Biochemist: Which surface does this nanobody cover on its target, a muconolactone isomerase domain-containing protein from Actinomycetes?

Target: MSPTRNTAATPTFMVFATLRDDTDFAEFAALREDEQKQLEVLRSEGRIGAHYVSPARRATFLEIVADDEAQVAETLATLPFARFFDADVYPTTPPDPAEVAHRARS

Starting nanobody: EVQLVESGGGLVQPGGSLTLSCAASGFTISDKDLAWYRQAPGKKRELVAGVSSDGTTRYMDSVKGRFTISRDNAKNSVYLQMNSLRAEDTAVYYCAALEFYVSAKLYWGQGTLVTVSS

Computed backbone of the complex, before any changes:
Amino acid sequence: MSPTRNTAATPTFMVFATLRDDTDFAEFAALREDEQKQLEVLRSEGRIGAHYVSPARRATFLEIVADDEAQVAETLATLPFARFFDADVYPTTPPDPAEVAHRARS
Amino acid sequence: EVQLVESGGGLVQPGGSLTLSCAASGFTISDKDLAWYRQAPGKKRELVAGVSSDGTTRYMDSVKGRFTISRDNAKNSVYLQMNSLRAEDTAVYYCAALEFYVSAKLYWGQGTLVTVSS
Repeated sequence: MSPTRNTAATPTFMVFATLRDDTDFAEFAALREDEQKQLEVLRSEGRIGAHYVSPARRATFLEIVADDEAQVAETLATLPFARFFDADVYPTTPPDPAEVAHRARS
Repeated sequence: EVQLVESGGGLVQPGGSLTLSCAASGFTISDKDLAWYRQAPGKKRELVAGVSSDGTTRYMDSVKGRFTISRDNAKNSVYLQMNSLRAEDTAVYYCAALEFYVSAKLYWGQGTLVTVSS
């Protein structure tokens, strides 16, 4: 019997996204509330994690919890801001459980 | 009171130059993404040039090499130097400031008319 996926084995991805040069400020600003609502939905569903913004570089970093990159793309597509950003997706792995356990015993 | 006030518009002949100025009051521009937009009669507003808070600039293709955007954070102002003006540059020019991402708060000026005509 194969075990079900657990949180220690759940894949994560870091999405680095930069605002497109041709972004219209008014269209961007008009979707802000919808973007925030969708981010809260995704967060409540456990589909996103850490989220950092770099205003000076017009960039964001968004951690996505997903099974594969197809699910990452699906999740990103639900965000109203998605069309304004060029996104690069980096698969990540959880920290080594043995490393985390050693640090906790310290 | 929060506002952006443009100035420097006017009538100019093709091939001429103008400098547009935009002064902000009631907020600081240093952490804002700044832009100039223009709107010709009967047309949609379009982005002309932008400058981010780190000084990175961007331009629409038709104005590259002719227009220069700059910011002066100490004077709380943004500028658009327009050279080699063409009839198609005729529009009302608007200054805009965007607080990027977190609030996405958007500030607009009232506009200044630029007319390029022989």

Structural biologist: It covers a hydrophobic patch formed by the target's helical F25 and F28, strand residues L19, V53 and F85, and loop residues P55 and F81. Charged D21, R32 and R58 border it. All structures and binding effects here are predictions, not measurements. Numbering is sequential, not an antibody scheme, and each variant is compared with the best design so far, the template.

Biochemist: What does F100E do in CDR3?

Structural biologist: The modelled interaction gets weaker. The binder's F100 sits among target L19, F28, V53, P55, R58 and F85, and with glutamate no reliable pose emerges. A charge probably suits this greasy site poorly.

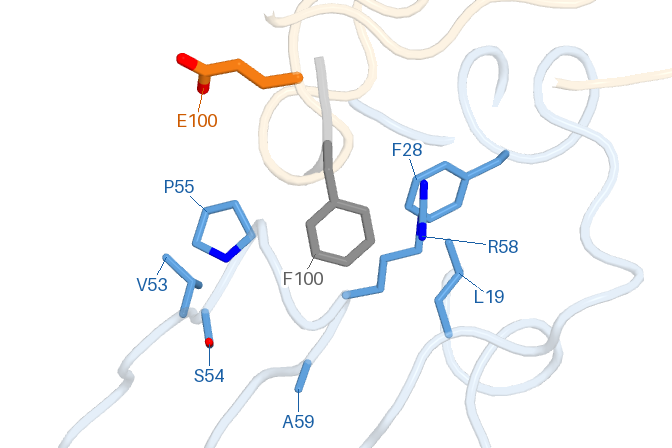
F100E beside target L19, F28, V53 and R58, with the old side chain gray, the new orange and target residues blue. Throughout, dashed lines are the polar contacts of just the one model drawn; a bond that most other predictions lack is treated as absent in the text.

Biochemist: And S53P+R58Q+A104F?

Structural biologist: Predicted affinity rises, and this becomes the template. In CDR2, P53 rests against target A56 and R58, where serine only grazed the surface. The binder's Q58 keeps a hydrogen bond to the target's D21 backbone, adds one to the T23 backbone and removes a positive charge near target R58. In CDR3, F104 keeps target F28 and trades R32 for F81. Any of these substitutions could be responsible.

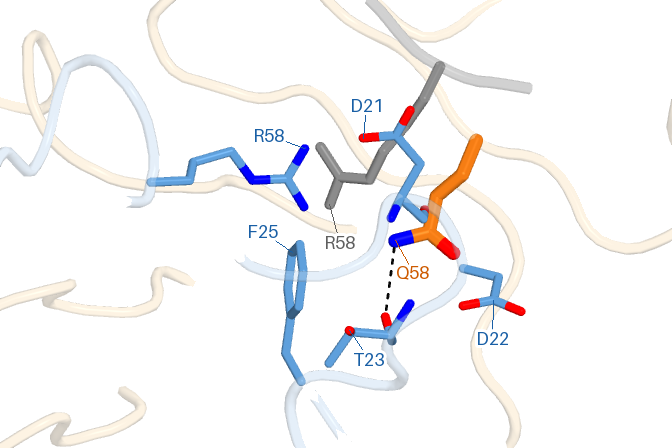
Binder R58Q near target D21, D22, T23 and R58.

Biochemist: How does F100M fare?

Structural biologist: The predicted effect is negative. Methionine retains target F28, P55 and R58 but loses L19, V53, A59, T60 and F85. Hydrophobicity alone seems insufficient without the ring's breadth.

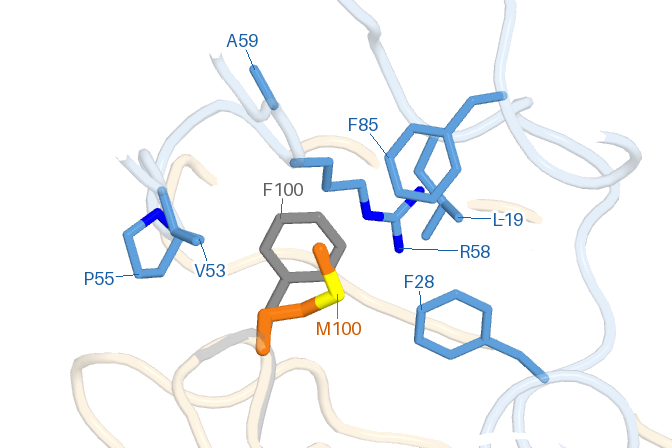
F100M among target L19, F28, P55 and F85.

Biochemist: What about L98D, also in CDR3?

Structural biologist: Predicted affinity falls sharply. Leucine lies against target F25 and F28, whereas the aspartate variant cannot be placed with confidence. Burying a carboxylate against those rings is probably costly.

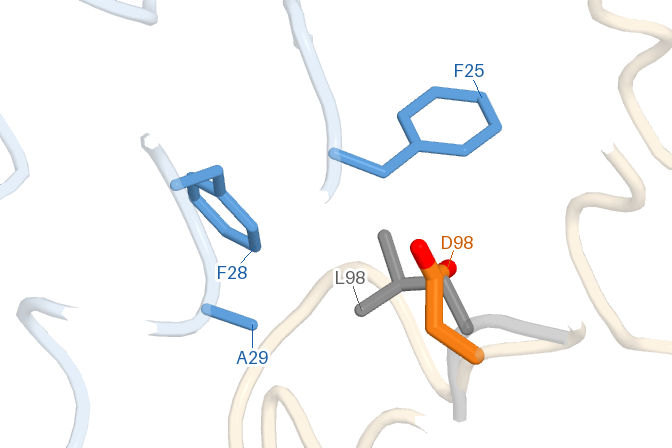
L98D laid onto the template's pose, near target F25, F28 and A29.

Biochemist: What happens with L34W+S103N+F104K?

Structural biologist: The modelled interface deteriorates greatly, leaving no dependable pose. In the template, L34 only brushes target F25, S103 makes a backbone hydrogen bond to target R32, and F104 meets target F28 and F81. Lysine may spoil that aromatic packing, or tryptophan may crowd the nanobody's core, but the effects cannot be separated.

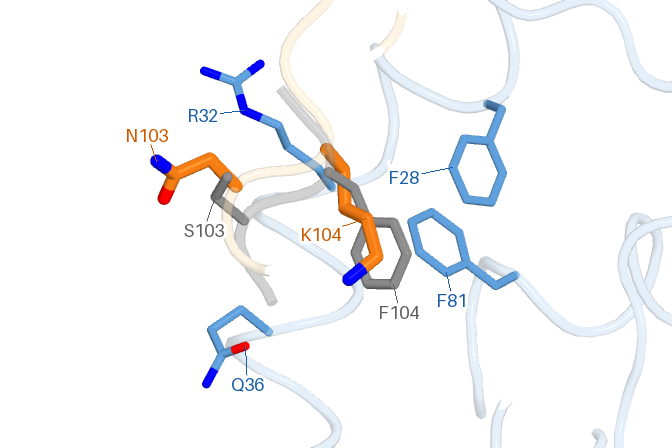
F104K and S103N beside target F28, R32, Q36 and F81.

Biochemist: And S52Q in CDR2?

Structural biologist: It is predicted to be strongly deleterious. Glutamine keeps serine's contact with target R58 and adds hydrogen bonds to it and D21. However, the binder's framework Y37 shifts toward target F25, losing its hydrogen bonds to D24 and the A26 backbone. The longer side chain may nudge the binder out of position.

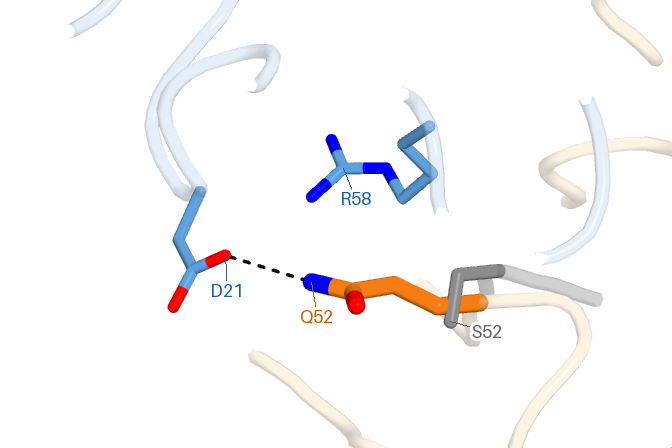
S52Q with target D21 and R58.

Biochemist: What does F100T give?

Structural biologist: The modelled interaction gets much weaker, and the pose is uncertain. Threonine is presumably too short and polar to span the site between target L19, F28 and F85 as phenylalanine does.

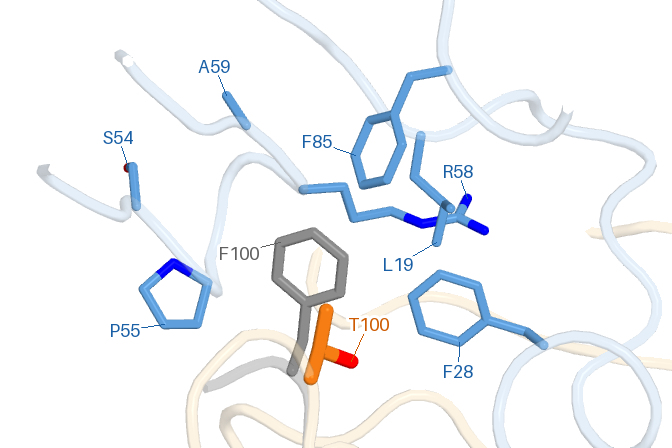
F100T amid target L19, F28, P55 and F85.

Biochemist: How about P53A+L98I+F104W?

Structural biologist: The predicted effect is strongly negative, with no convincing placement. The replaced residues touch target A56 and R58, and the aromatic cluster of F25, F28 and F81. All the replacements are hydrophobic, so shape probably matters, though no single substitution can be blamed.

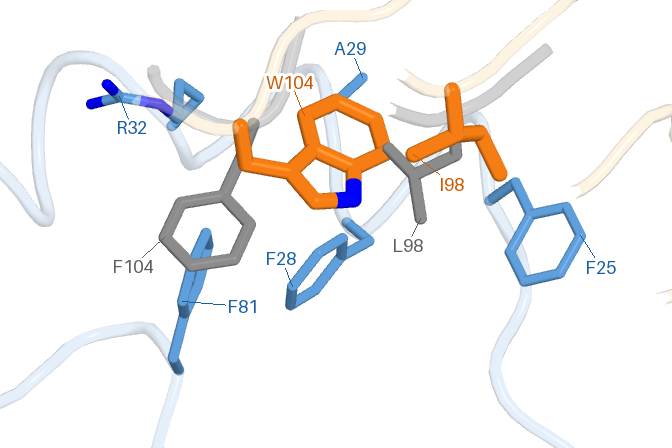
F104W and L98I near target F25, F28 and F81.

Biochemist: And P53S+L98K+F100Q?

Structural biologist: Predicted affinity falls steeply, and the binding geometry is unresolved. The binder's L98 and F100 both cover target F28, so charged and polar replacements plausibly dismantle the hydrophobic centre. The serine's share is unknown.

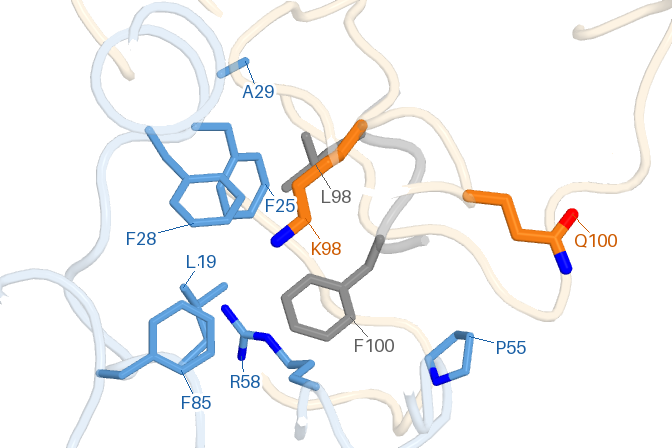
F100Q and L98K laid onto the template's pose, near target F25, F28 and F85.

Biochemist: What comes of D33I+Q58N+L106F?

Structural biologist: The modelled interface deteriorates. In CDR1, I33 still meets target F25 and R58 but loses aspartate's salt bridge to the latter. The binder's N58 exchanges the target's T23 backbone for a hydrogen bond to R58, while F106 keeps leucine's partners, target F25, A26 and A29. Binder Y37 again loses target D24 and A26, which may contribute.

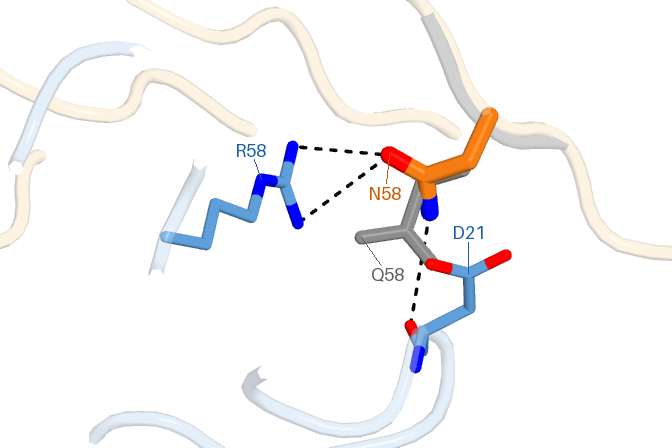
Q58N near target D21 and R58, with the old binder laid onto the new pose.

Biochemist: What about D31Y+V102I+K105S?

Structural biologist: The modelled interaction gets far weaker. Binder Y31 gains packing against target P55, but I102 loses valine's backbone hydrogen bond to target Q36, and S105, like lysine, hardly reaches target R32. The binder's Q58 also lets go of target D22 and T23. These losses may outweigh the gain.

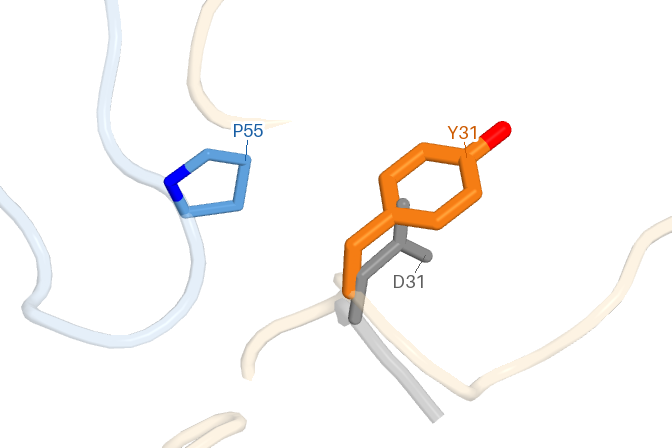
D31Y next to target P55.

Biochemist: And D31L in CDR1?

Structural biologist: The modelled interface improves, so L31 joins the template. Aspartate only skimmed target P55, whereas leucine settles against P55 and A56. A nonpolar side chain seems a better match for this nonpolar loop.

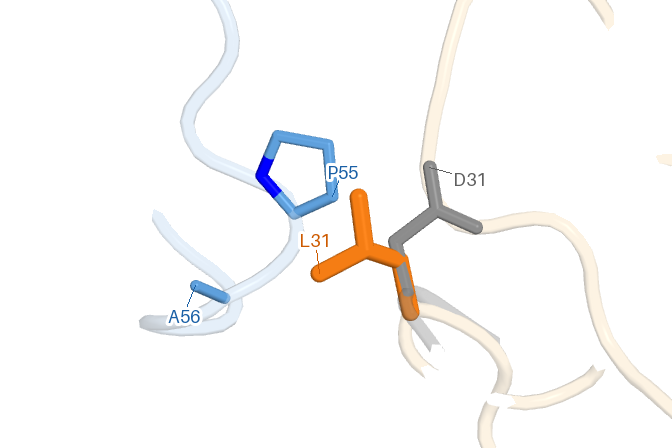
D31L beside target P55 and A56.

Biochemist: How does L31D+D33L+Q58R fare?

Structural biologist: Predicted affinity falls a long way. Binder D31 gives up the packing just gained, and L33 loses the salt bridge to target R58. The restored arginine drops the bond to the target's T23 backbone, while binder Y37 loses target D24 and A26. This variant cannot apportion the damage.

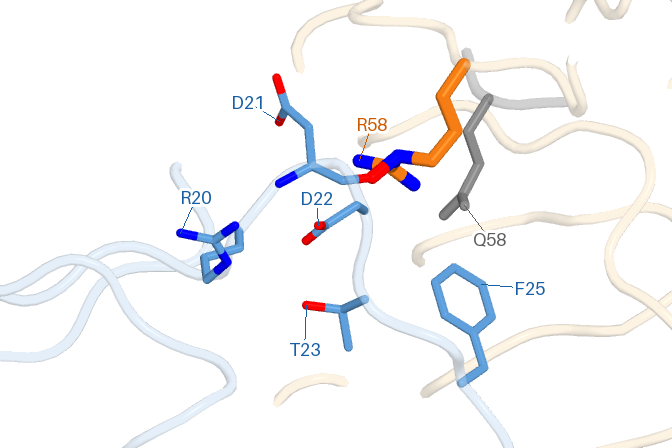
Binder Q58R near target D21, D22 and T23.

Biochemist: What does F104E do?

Structural biologist: It is predicted to be highly deleterious, and no trustworthy pose remains. Glutamate probably cannot replace the ring against target F28 and F81, even with R32 nearby.

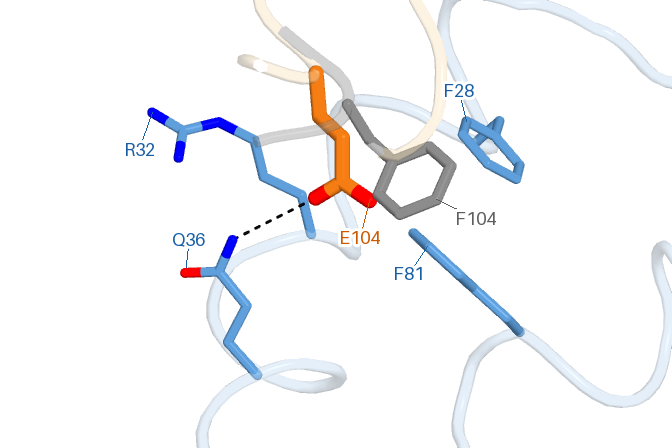
F104E among target F28, R32, Q36 and F81.

Biochemist: And its neighbour, K105D?

Structural biologist: The predicted effect is large and negative. Aspartate forms a salt bridge with target R32, which lysine scarcely touched, yet binder Y37 loses its hydrogen bonds to target D24 and A26. The new pairing may pull the binder askew, though the contacts do not fully explain so large a drop.

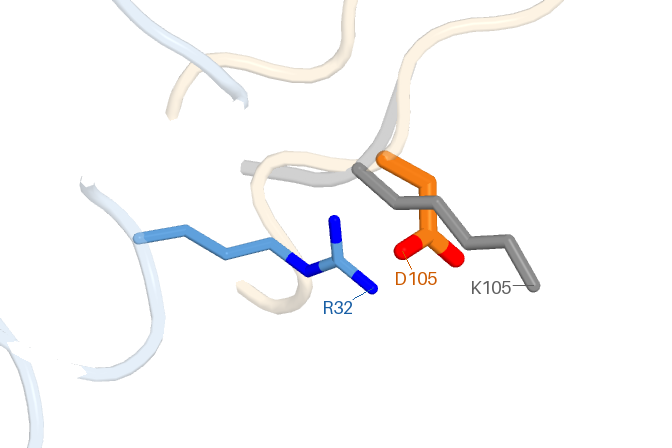
K105D beside target R32.

Biochemist: What about D33L alone?

Structural biologist: The modelled interaction gets stronger, and this becomes the template. Leucine keeps the packing against target F25 and R58 without the salt bridge. Binder S52 gains a hydrogen bond to that arginine, and F104 reaches target V53. The salt bridge appears dispensable, so the earlier loss with L31D+D33L+Q58R probably came from the other substitutions or their combination.

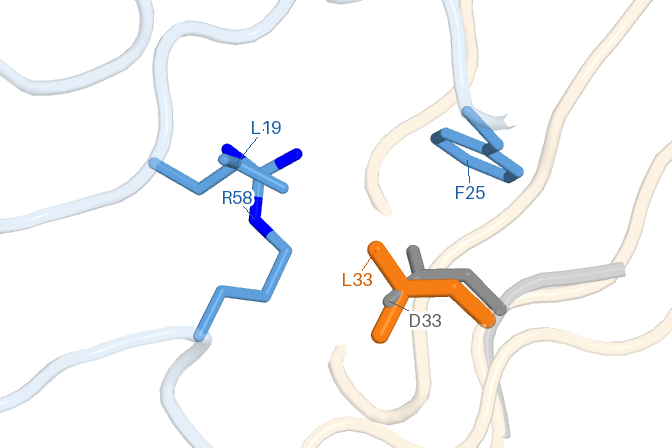
D33L near target L19, F25 and R58.

Biochemist: And F104Y?

Structural biologist: It is predicted to be about neutral, so the template keeps phenylalanine. Tyrosine holds target F28 and F81 while exchanging V53 for R32, suggesting that the ring matters and the hydroxyl adds little.

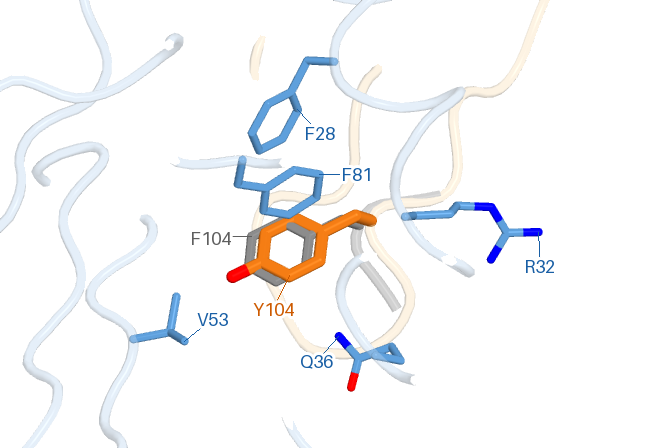
F104Y among target F28, R32, V53 and F81.

Biochemist: Which design ranks highest overall?

Structural biologist: The one carrying D31L+D33L+S53P+R58Q+A104F. Its modelled interaction is much stronger than the starting nanobody's, and its interface is confidently predicted.

Final nanobody: EVQLVESGGGLVQPGGSLTLSCAASGFTISLKLLAWYRQAPGKKRELVAGVSPDGTTQYMDSVKGRFTISRDNAKNSVYLQMNSLRAEDTAVYYCAALEFYVSFKLYWGQGTLVTVSS

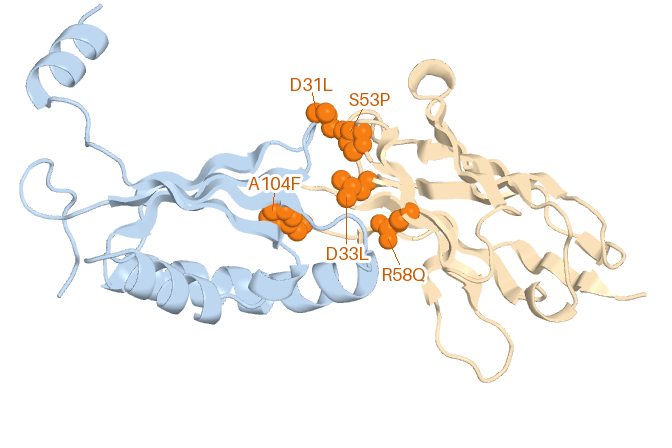
The final complex, with the target pale blue, the binder pale orange and side chains that differ from the start as orange spheres.

Biochemist: So what does this target want from a binder?

Structural biologist: The predictions favor a hydrophobic CDR3 fitted to the target's phenylalanines. That means leucine at binder position 98 against target F25 and F28, phenylalanine at 100 reaching target L19, V53 and F85, and phenylalanine or tyrosine at 104 against target F28 and F81.

Around that centre, they favor leucines at binder positions 31 and 33 and a small serine at 52. Binder P53 and Q58 belong to the preferred combination, although neither is assessed alone. The better designs also keep framework Y37 hydrogen-bonded to target D24 and the A26 backbone.

They disfavor acidic side chains at binder positions 98, 100 and 104, and smaller replacements for the ring at 100. They also argue against adding polar contacts at the rim, as S52Q and K105D do, when existing ones are lost in exchange.